# An antibody Fv against ThiS, swap by swap

The target is the bacterial thiamine biosynthesis protein ThiS: MTDTITINGQPQAYSQPQTVLQLLQSLKAPVTGVAVAVNDRIIPKSHHAELQITAGDRVEIVHAVGGG

The starting binder is an antibody Fv: VH: EVKLLESGPGLVQPSQTLSLTCTVSGFALARRSISWVRQPPGKGLEWIAAILPLGLTEYNSALKSRLSINRDTSKSQVFLKMNSLQTEDTAIYFCTRETFREFTLYWGPGTMVTVSS VL: DIQMTQSPPSLSASLGDKVTITCQASQDVFGLLAWYQQKPGKAPRQLIRYASQLALGTPSRFSGSGSGRDFSFSISNVASEDIASYYCLQILDNLTFGAGTKLEIK

In silico complex, binder last:
Amino acid sequence: MTDTITINGQPQAYSQPQTVLQLLQSLKAPVTGVAVAVNDRIIPKSHHAELQITAGDRVEIVHAVGGG
Amino acid sequence: EVKLLESGPGLVQPSQTLSLTCTVSGFALARRSISWVRQPPGKGLEWIAAILPLGLTEYNSALKSRLSINRDTSKSQVFLKMNSLQTEDTAIYFCTRETFREFTLYWGPGTMVTVSS
Amino acid sequence: DIQMTQSPPSLSASLGDKVTITCQASQDVFGLLAWYQQKPGKAPRQLIRYASQLALGTPSRFSGSGSGRDFSFSISNVASEDIASYYCLQILDNLTFGAGTKLEIK
Repeated sequence: MTDTITINGQPQAYSQPQTVLQLLQSLKAPVTGVAVAVNDRIIPKSHHAELQITAGDRVEIVHAVGGG
Repeated sequence: EVKLLESGPGLVQPSQTLSLTCTVSGFALARRSISWVRQPPGKGLEWIAAILPLGLTEYNSALKSRLSINRDTSKSQVFLKMNSLQTEDTAIYFCTRETFREFTLYWGPGTMVTVSS
Repeated sequence: DIQMTQSPPSLSASLGDKVTITCQASQDVFGLLAWYQQKPGKAPRQLIRYASQLALGTPSRFSGSGSGRDFSFSISNVASEDIASYYCLQILDNLTFGAGTKLEIK
């Protein structure tokens, strides 16, 4: 079975259930200093270890970059 | 066209339960979050509750014990109940759609609720 | 909950002035900060989102900046139609508005 998710608009293979935290780790993304939205909904940091990403989910990852 | 419209009782007495309805159109309620925000006369905006996709709910921690939010996606309606009303609950109540891309861009016009004996 | 400390609570300005309003979050909000204008009896109107991005239809004399916990909103060349209350909003963890700034023209 080959399913996908999108991350910042780019398709990526989704082969197994994972939490938001596990997704960040697999991408070698910072696990701190980021904000994550799933299906156009911000996921609080306290739920990153609990919320499961599922096939077809749209994920946005925002880094703490200076405004300006 | 995205639209939101609040409806409610106008005048209520202390200790009663407030029931508000937000009716939406122009988008599928099942896939969007709706928040309620209130504003007491002459004061600032206060977020009070949200209902998210899949029916998940979030509440302002100071008000949580008195609130419940529900929806009926087939009717495109979101319902807010607030128990044990006090005069301090007098406010205009707005519903708004929130998304990551737009934040709260679309708001209803608000409905005034006066809590008075 | 994330607290938003907005200042000043009120401003009095002359036409053509530049005014600045600030908001400080109790924690990093990752630029997930918007600014709203509200006139009496009306719903808030979004002017800026993502700290600095003008919403469609926002005049260029409005601007926003900041990151982390500290954000600023400015109106250059203040006009009479700018008489309103202004609020910041964070969306990182539920919604929290600043207490508001009432702008009057003297």

Binder residues are marked HC (heavy chain) or LC (light chain), and unmarked residues belong to the target. Numbering is sequential along each chain. All structures and binding outcomes here are computed, and none is measured.

## The site

The starting Fv meets both nonpolar and charged surfaces. HC Phe100 lies against Ala37, Glu60 and Val62 on the target's strands and Asp40 and Ile42 in a loop, while LC Phe30 covers a patch around Val34. HC Arg32 and HC Arg101 form salt bridges with Asp40, and HC Leu52 rests against Arg41.

## Step 1: LC F30N + LC D93L

LC Phe30 covers Gly33, Val34, Ala35, His63 and Ala64, and LC Asp93 grazes Pro44. With these swaps, the binder is predicted to grip the target far worse than the starting design.

The variant cannot be placed reliably. A small polar amide probably suits the largely nonpolar patch poorly, though either swap could be responsible.

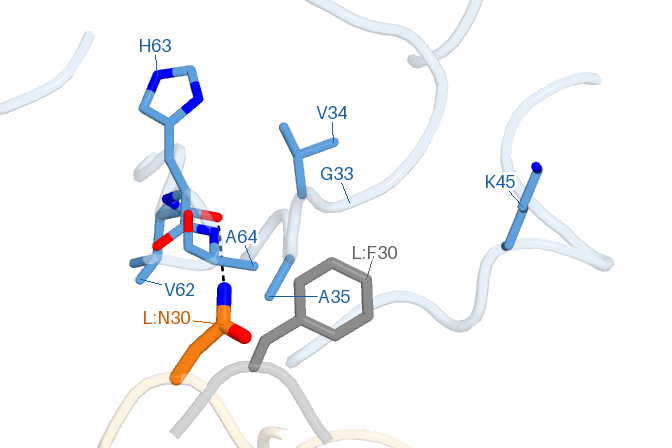
LC F30N is shown near Val34, Ala35 and His63, with the old side chain gray, the new one orange and target residues blue. Only one of the repeated predictions is pictured each time, with dashes for its possible hydrogen bonds; a bond that most other predictions lack is treated as absent in the text.

## Step 2: HC L52V + HC P53V + LC L92P

HC Leu52 leans on Arg41, which HC Pro53 just reaches, and LC Leu92 meets Ala35. Assuming the binder acquires these swaps, the complex is expected to be less stable.

The new contacts are uncertain. Removing one proline and adding another may reshape two loops, and valine has less reach than leucine. The starting design remains the running best.

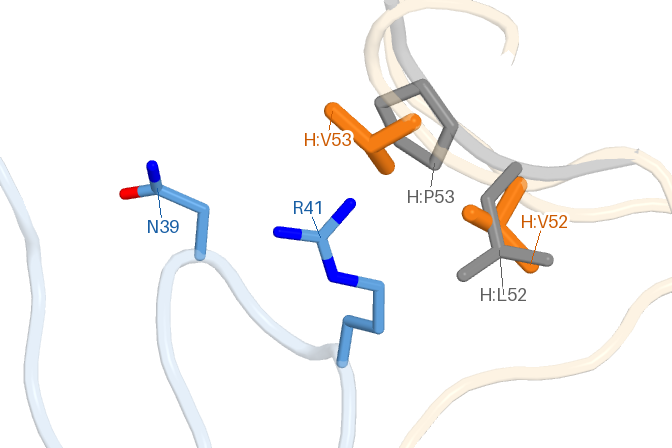
HC L52V and HC P53V are laid onto the earlier pose beside Asn39 and Arg41.

## Step 3: HC L54Q + LC F30M

HC Leu54 has no consistent partner, and LC Phe30 occupies the Val34 patch. Predicted binding goes up with this pair, and both swaps are carried forward.

HC Gln54 meets Leu51 and Gln52, hydrogen-bonding to the latter's backbone, while LC Met30 keeps most of the patch covered. HC Arg31 also gains a salt bridge with Asp57, although some contacts with Asp40 and Arg41 lapse. New polar bonds alongside retained nonpolar cover may explain the gain, but neither swap is tested alone.

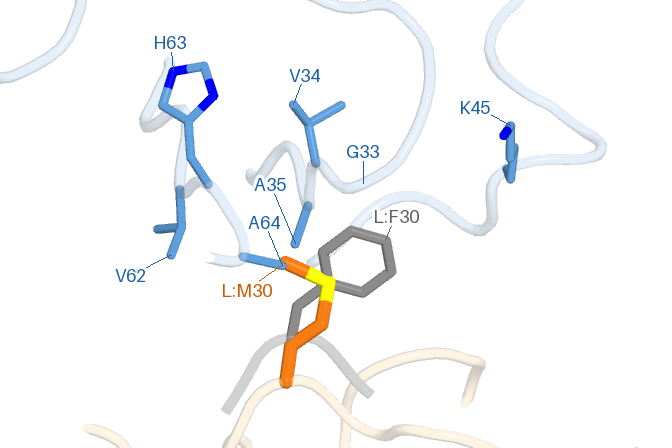
LC F30M is shown with Gly33, Val34, His63 and Ala64.

## Step 4: HC E98R

HC Glu98 forms a salt bridge with Arg41 and a hydrogen bond to the Ile42 backbone. It becomes arginine, and the computed outcome for binding is a steep decline.

No dependable structure emerges. The charge reversal probably replaces attraction to Arg41 with repulsion.

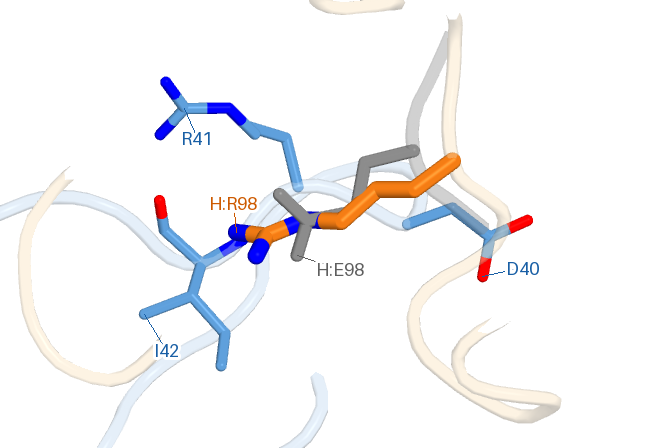
HC E98R is laid onto the earlier pose beside Asp40, Arg41 and Ile42.

## Step 5: HC E58D

HC Glu58 touches Pro44 and hydrogen-bonds to His47. With aspartate in place, modelled binding is stronger than for the running best, and the swap is kept.

HC Asp58 gives up Pro44 but retains the His47 bond, and HC Phe100 regains a hydrogen bond from its backbone to Asp40. The shorter acid may hold His47 at less cost in flexibility.

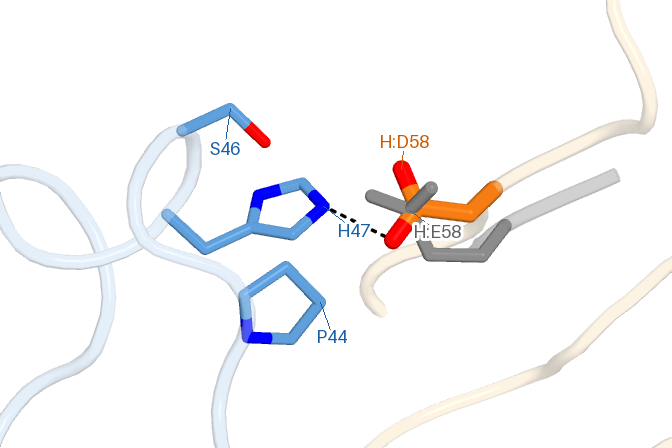
HC E58D is shown with Pro44, Ser46 and His47.

## Step 6: HC R32N + HC D58M + LC Y50L

HC Arg32 hydrogen-bonds to the Asn39 backbone and HC Asp58 to His47, while LC Tyr50 makes no lasting contact. With these swaps, the predicted grip is far worse.

HC Asn32 only brushes Asn39, HC Met58 lies against Pro44 and His47 without the hydrogen bond, and LC Leu50 stays unengaged. The lost polar bonds plausibly outweigh the added packing.

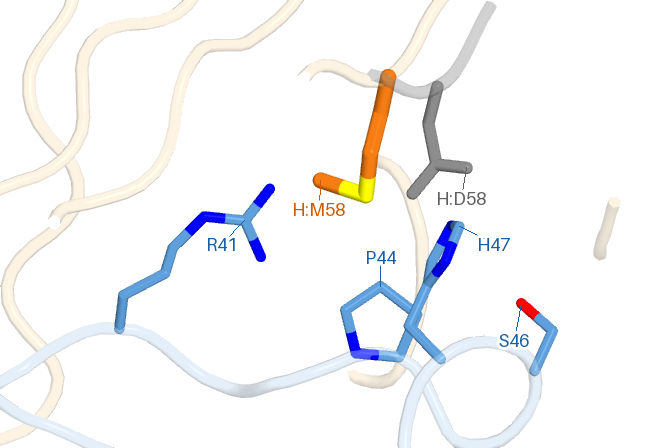
HC D58M is shown with Arg41, Pro44 and His47.

## Step 7: HC L56I

HC Leu56 rests on His47, Glu50 and Leu51. If it becomes isoleucine, the complex is expected to be about as stable as before.

HC Ile56 meets the same residues, suggesting that this surface tolerates different branching. The running best keeps leucine.

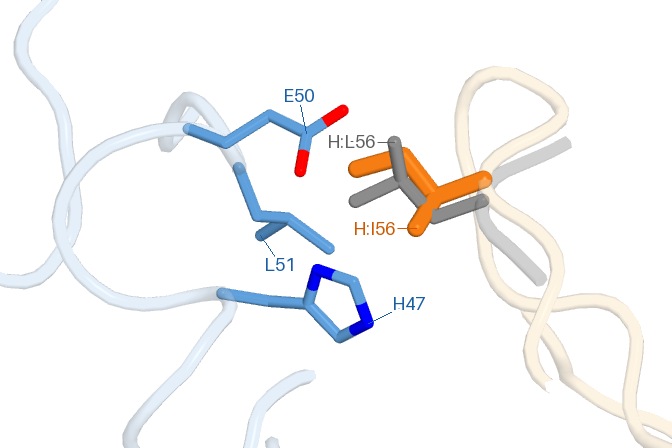
HC L56I is shown with His47, Glu50 and Leu51.

## Step 8: HC S35Y + HC L56N

HC Ser35 skims Arg41, and HC Leu56 covers His47, Glu50 and Leu51. Predicted binding goes down sharply with this pair.

The pose is too uncertain to give contacts. Tyrosine may crowd the space near Arg41, asparagine may forfeit nonpolar packing, or both.

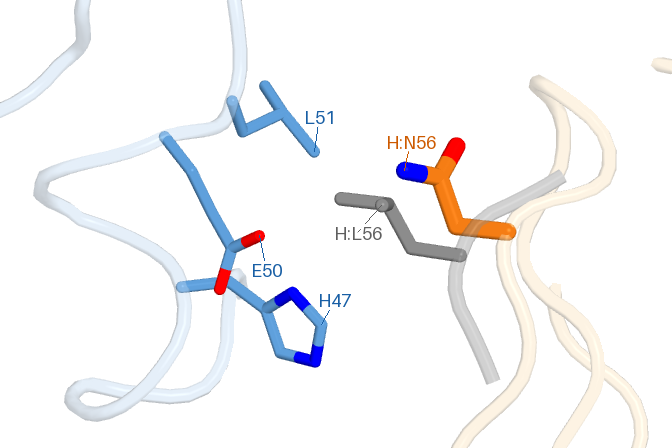
HC L56N is shown with His47, Glu50 and Leu51.

## Step 9: HC L56F

The same leucine, still against His47, Glu50 and Leu51, becomes phenylalanine. The computed outcome for binding is essentially no change.

The ring finds the same partners, so extra bulk appears to add little. Leucine stays.

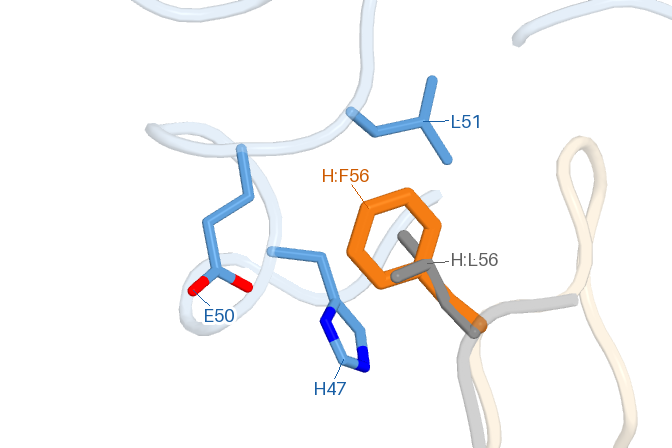
HC L56F is shown with His47, Glu50 and Leu51.

## Step 10: HC R31A + HC Q54H + HC T99R

HC Arg31 bonds to Asp57 and the Ala55 backbone, HC Gln54 engages Leu51 and Gln52, and HC Thr99 hardly reaches Asp40. With these swaps in place, predicted binding is stronger than for the running best, and all three are carried forward.

The HC Ala31 backbone hydrogen-bonds to Asn39, and HC His54 bonds to Thr54 and Asp57. HC Arg99 forms a salt bridge with Asp40 as HC Arg97 loses its own, and HC Pro53 gains contact with Val38. Histidine seems to take over Asp57 from the departing arginine, so the swaps may work as a set.

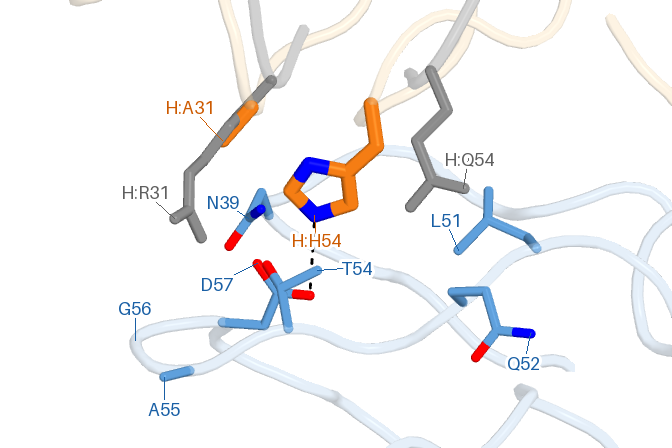
HC Q54H and HC R31A are shown with Asn39, Gln52, Thr54 and Asp57.

## Step 11: HC P53A

HC Pro53 now nestles among Val38, Arg41 and Ile43. With alanine there, the binder is predicted to grip far worse.

HC Ala53 only grazes Val38 and Leu51, and HC Arg99 loses its salt bridge with Asp40. Proline likely both fills this space and holds its loop in shape.

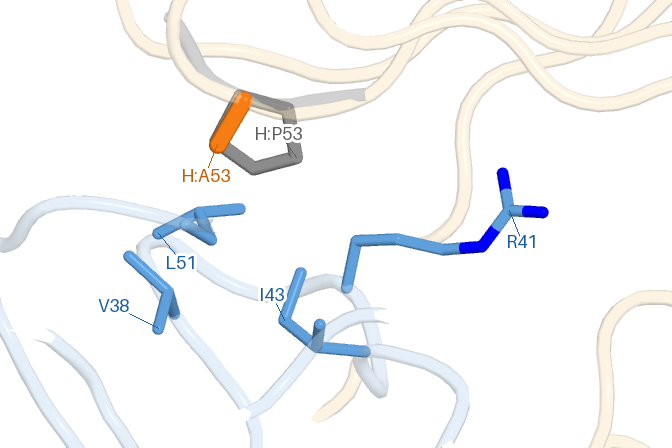
HC P53A is shown with Val38, Arg41, Ile43 and Leu51.

## Step 12: HC S35L + HC P53E

HC Ser35 lies at the edge of Arg41, and HC Pro53 sits against Val38, Arg41 and Ile43. Given both swaps, the complex is expected to be much less stable.

HC Leu35 still hardly meets Arg41, HC Glu53 makes only glancing contacts, and HC Ala31 loses its Asn39 bond. Lost proline packing is again a likely cause, though the leucine may contribute.

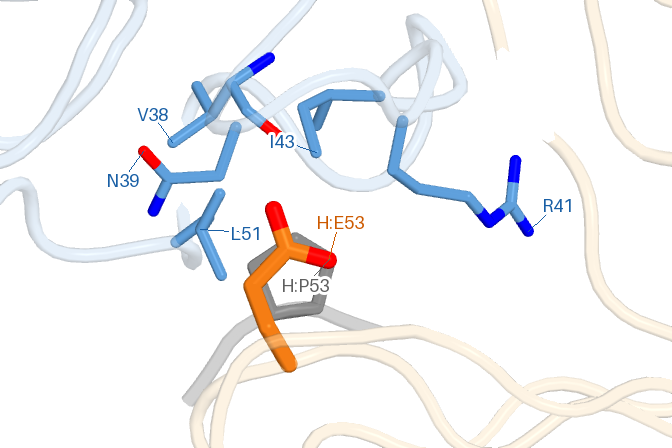
HC P53E is shown with Val38, Asn39, Arg41 and Ile43.

## Step 13: LC G31R

LC Gly31 lightly brushes Val65. With arginine there, predicted binding stays about level, and the swap is not kept.

LC Arg31 finds no regular partner and presumably faces solvent.

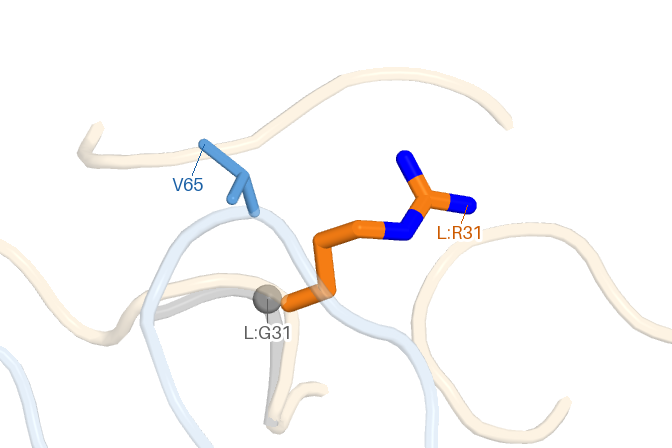
LC G31R is shown with Val65.

## Step 14: LC N94V

LC Asn94 hydrogen-bonds to Arg41. It becomes valine, and the modelled outcome for binding is a decline.

LC Val94 settles against Pro44, but its side chain cannot hydrogen-bond. The new packing apparently fails to repay that loss.

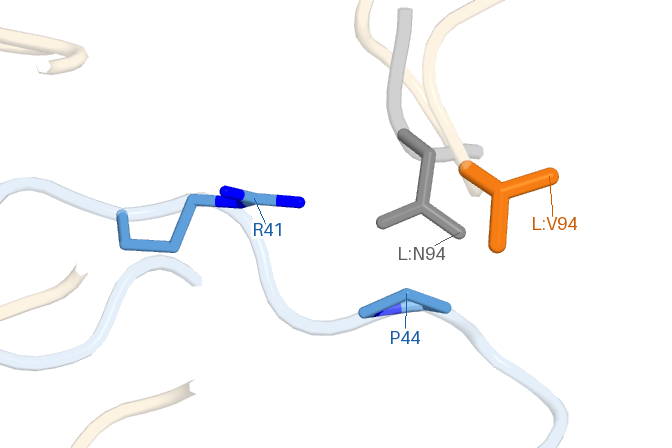
LC N94V is shown with Arg41 and Pro44.

## Step 15: HC R32K

HC Arg32 lies along Asn39. With lysine in place, predicted binding is about the same as for the running best, which keeps arginine.

HC Lys32 preserves the contact, suggesting that either long, basic side chain serves.

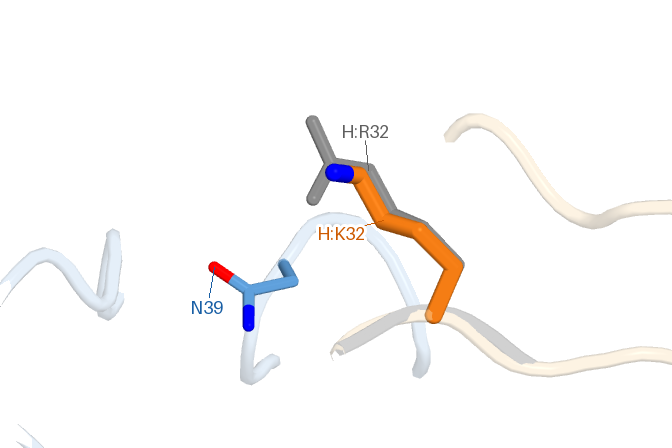
HC R32K is shown with Asn39.

## The resulting design

The overall best comes from step 10: VH: EVKLLESGPGLVQPSQTLSLTCTVSGFALAARSISWVRQPPGKGLEWIAAILPHGLTDYNSALKSRLSINRDTSKSQVFLKMNSLQTEDTAIYFCTRERFREFTLYWGPGTMVTVSS VL: DIQMTQSPPSLSASLGDKVTITCQASQDVMGLLAWYQQKPGKAPRQLIRYASQLALGTPSRFSGSGSGRDFSFSISNVASEDIASYYCLQILDNLTFGAGTKLEIK

It carries HC R31A + HC L54H + HC E58D + HC T99R + LC F30M. Its interface is confidently modelled, and its predicted binding is far better than that of the starting design.

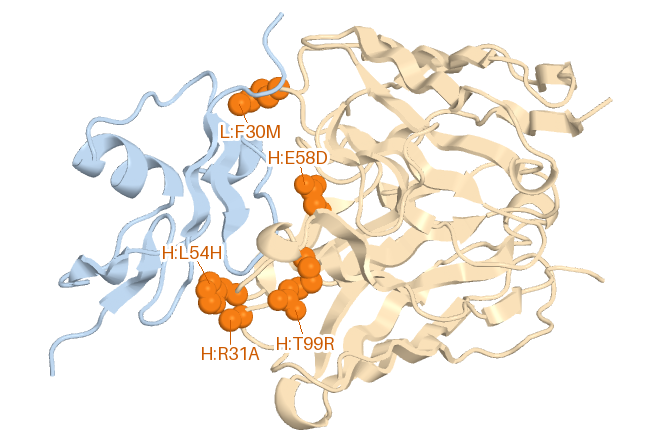
The final complex shows the target in pale blue and the binder in pale orange, with side chains that differ from the start as orange spheres.

## What ThiS wants from a binder

The predictions favor complementary partners along the Asp40–Arg41 loop. Arg41 takes an acid at HC 98 and a hydrogen-bonding side chain at LC 94, while Asp40 pairs with arginines at HC 99 and HC 101. Further along, histidine at HC 54 suits Thr54 and Asp57, and aspartate at HC 58 suits His47.

The favored nonpolar contacts come from proline at HC 53, methionine at LC 30, and leucine, isoleucine or phenylalanine at HC 56. HC Phe100 is central to the modelled interface, though never varied.

The predictions argue against reversing the charge facing Arg41, removing HC Pro53, or trading hydrogen bonds for packing alone. Less certainly, because those swaps come in combinations, they also disfavor bulk at HC 35 and asparagine at LC 30 or HC 56.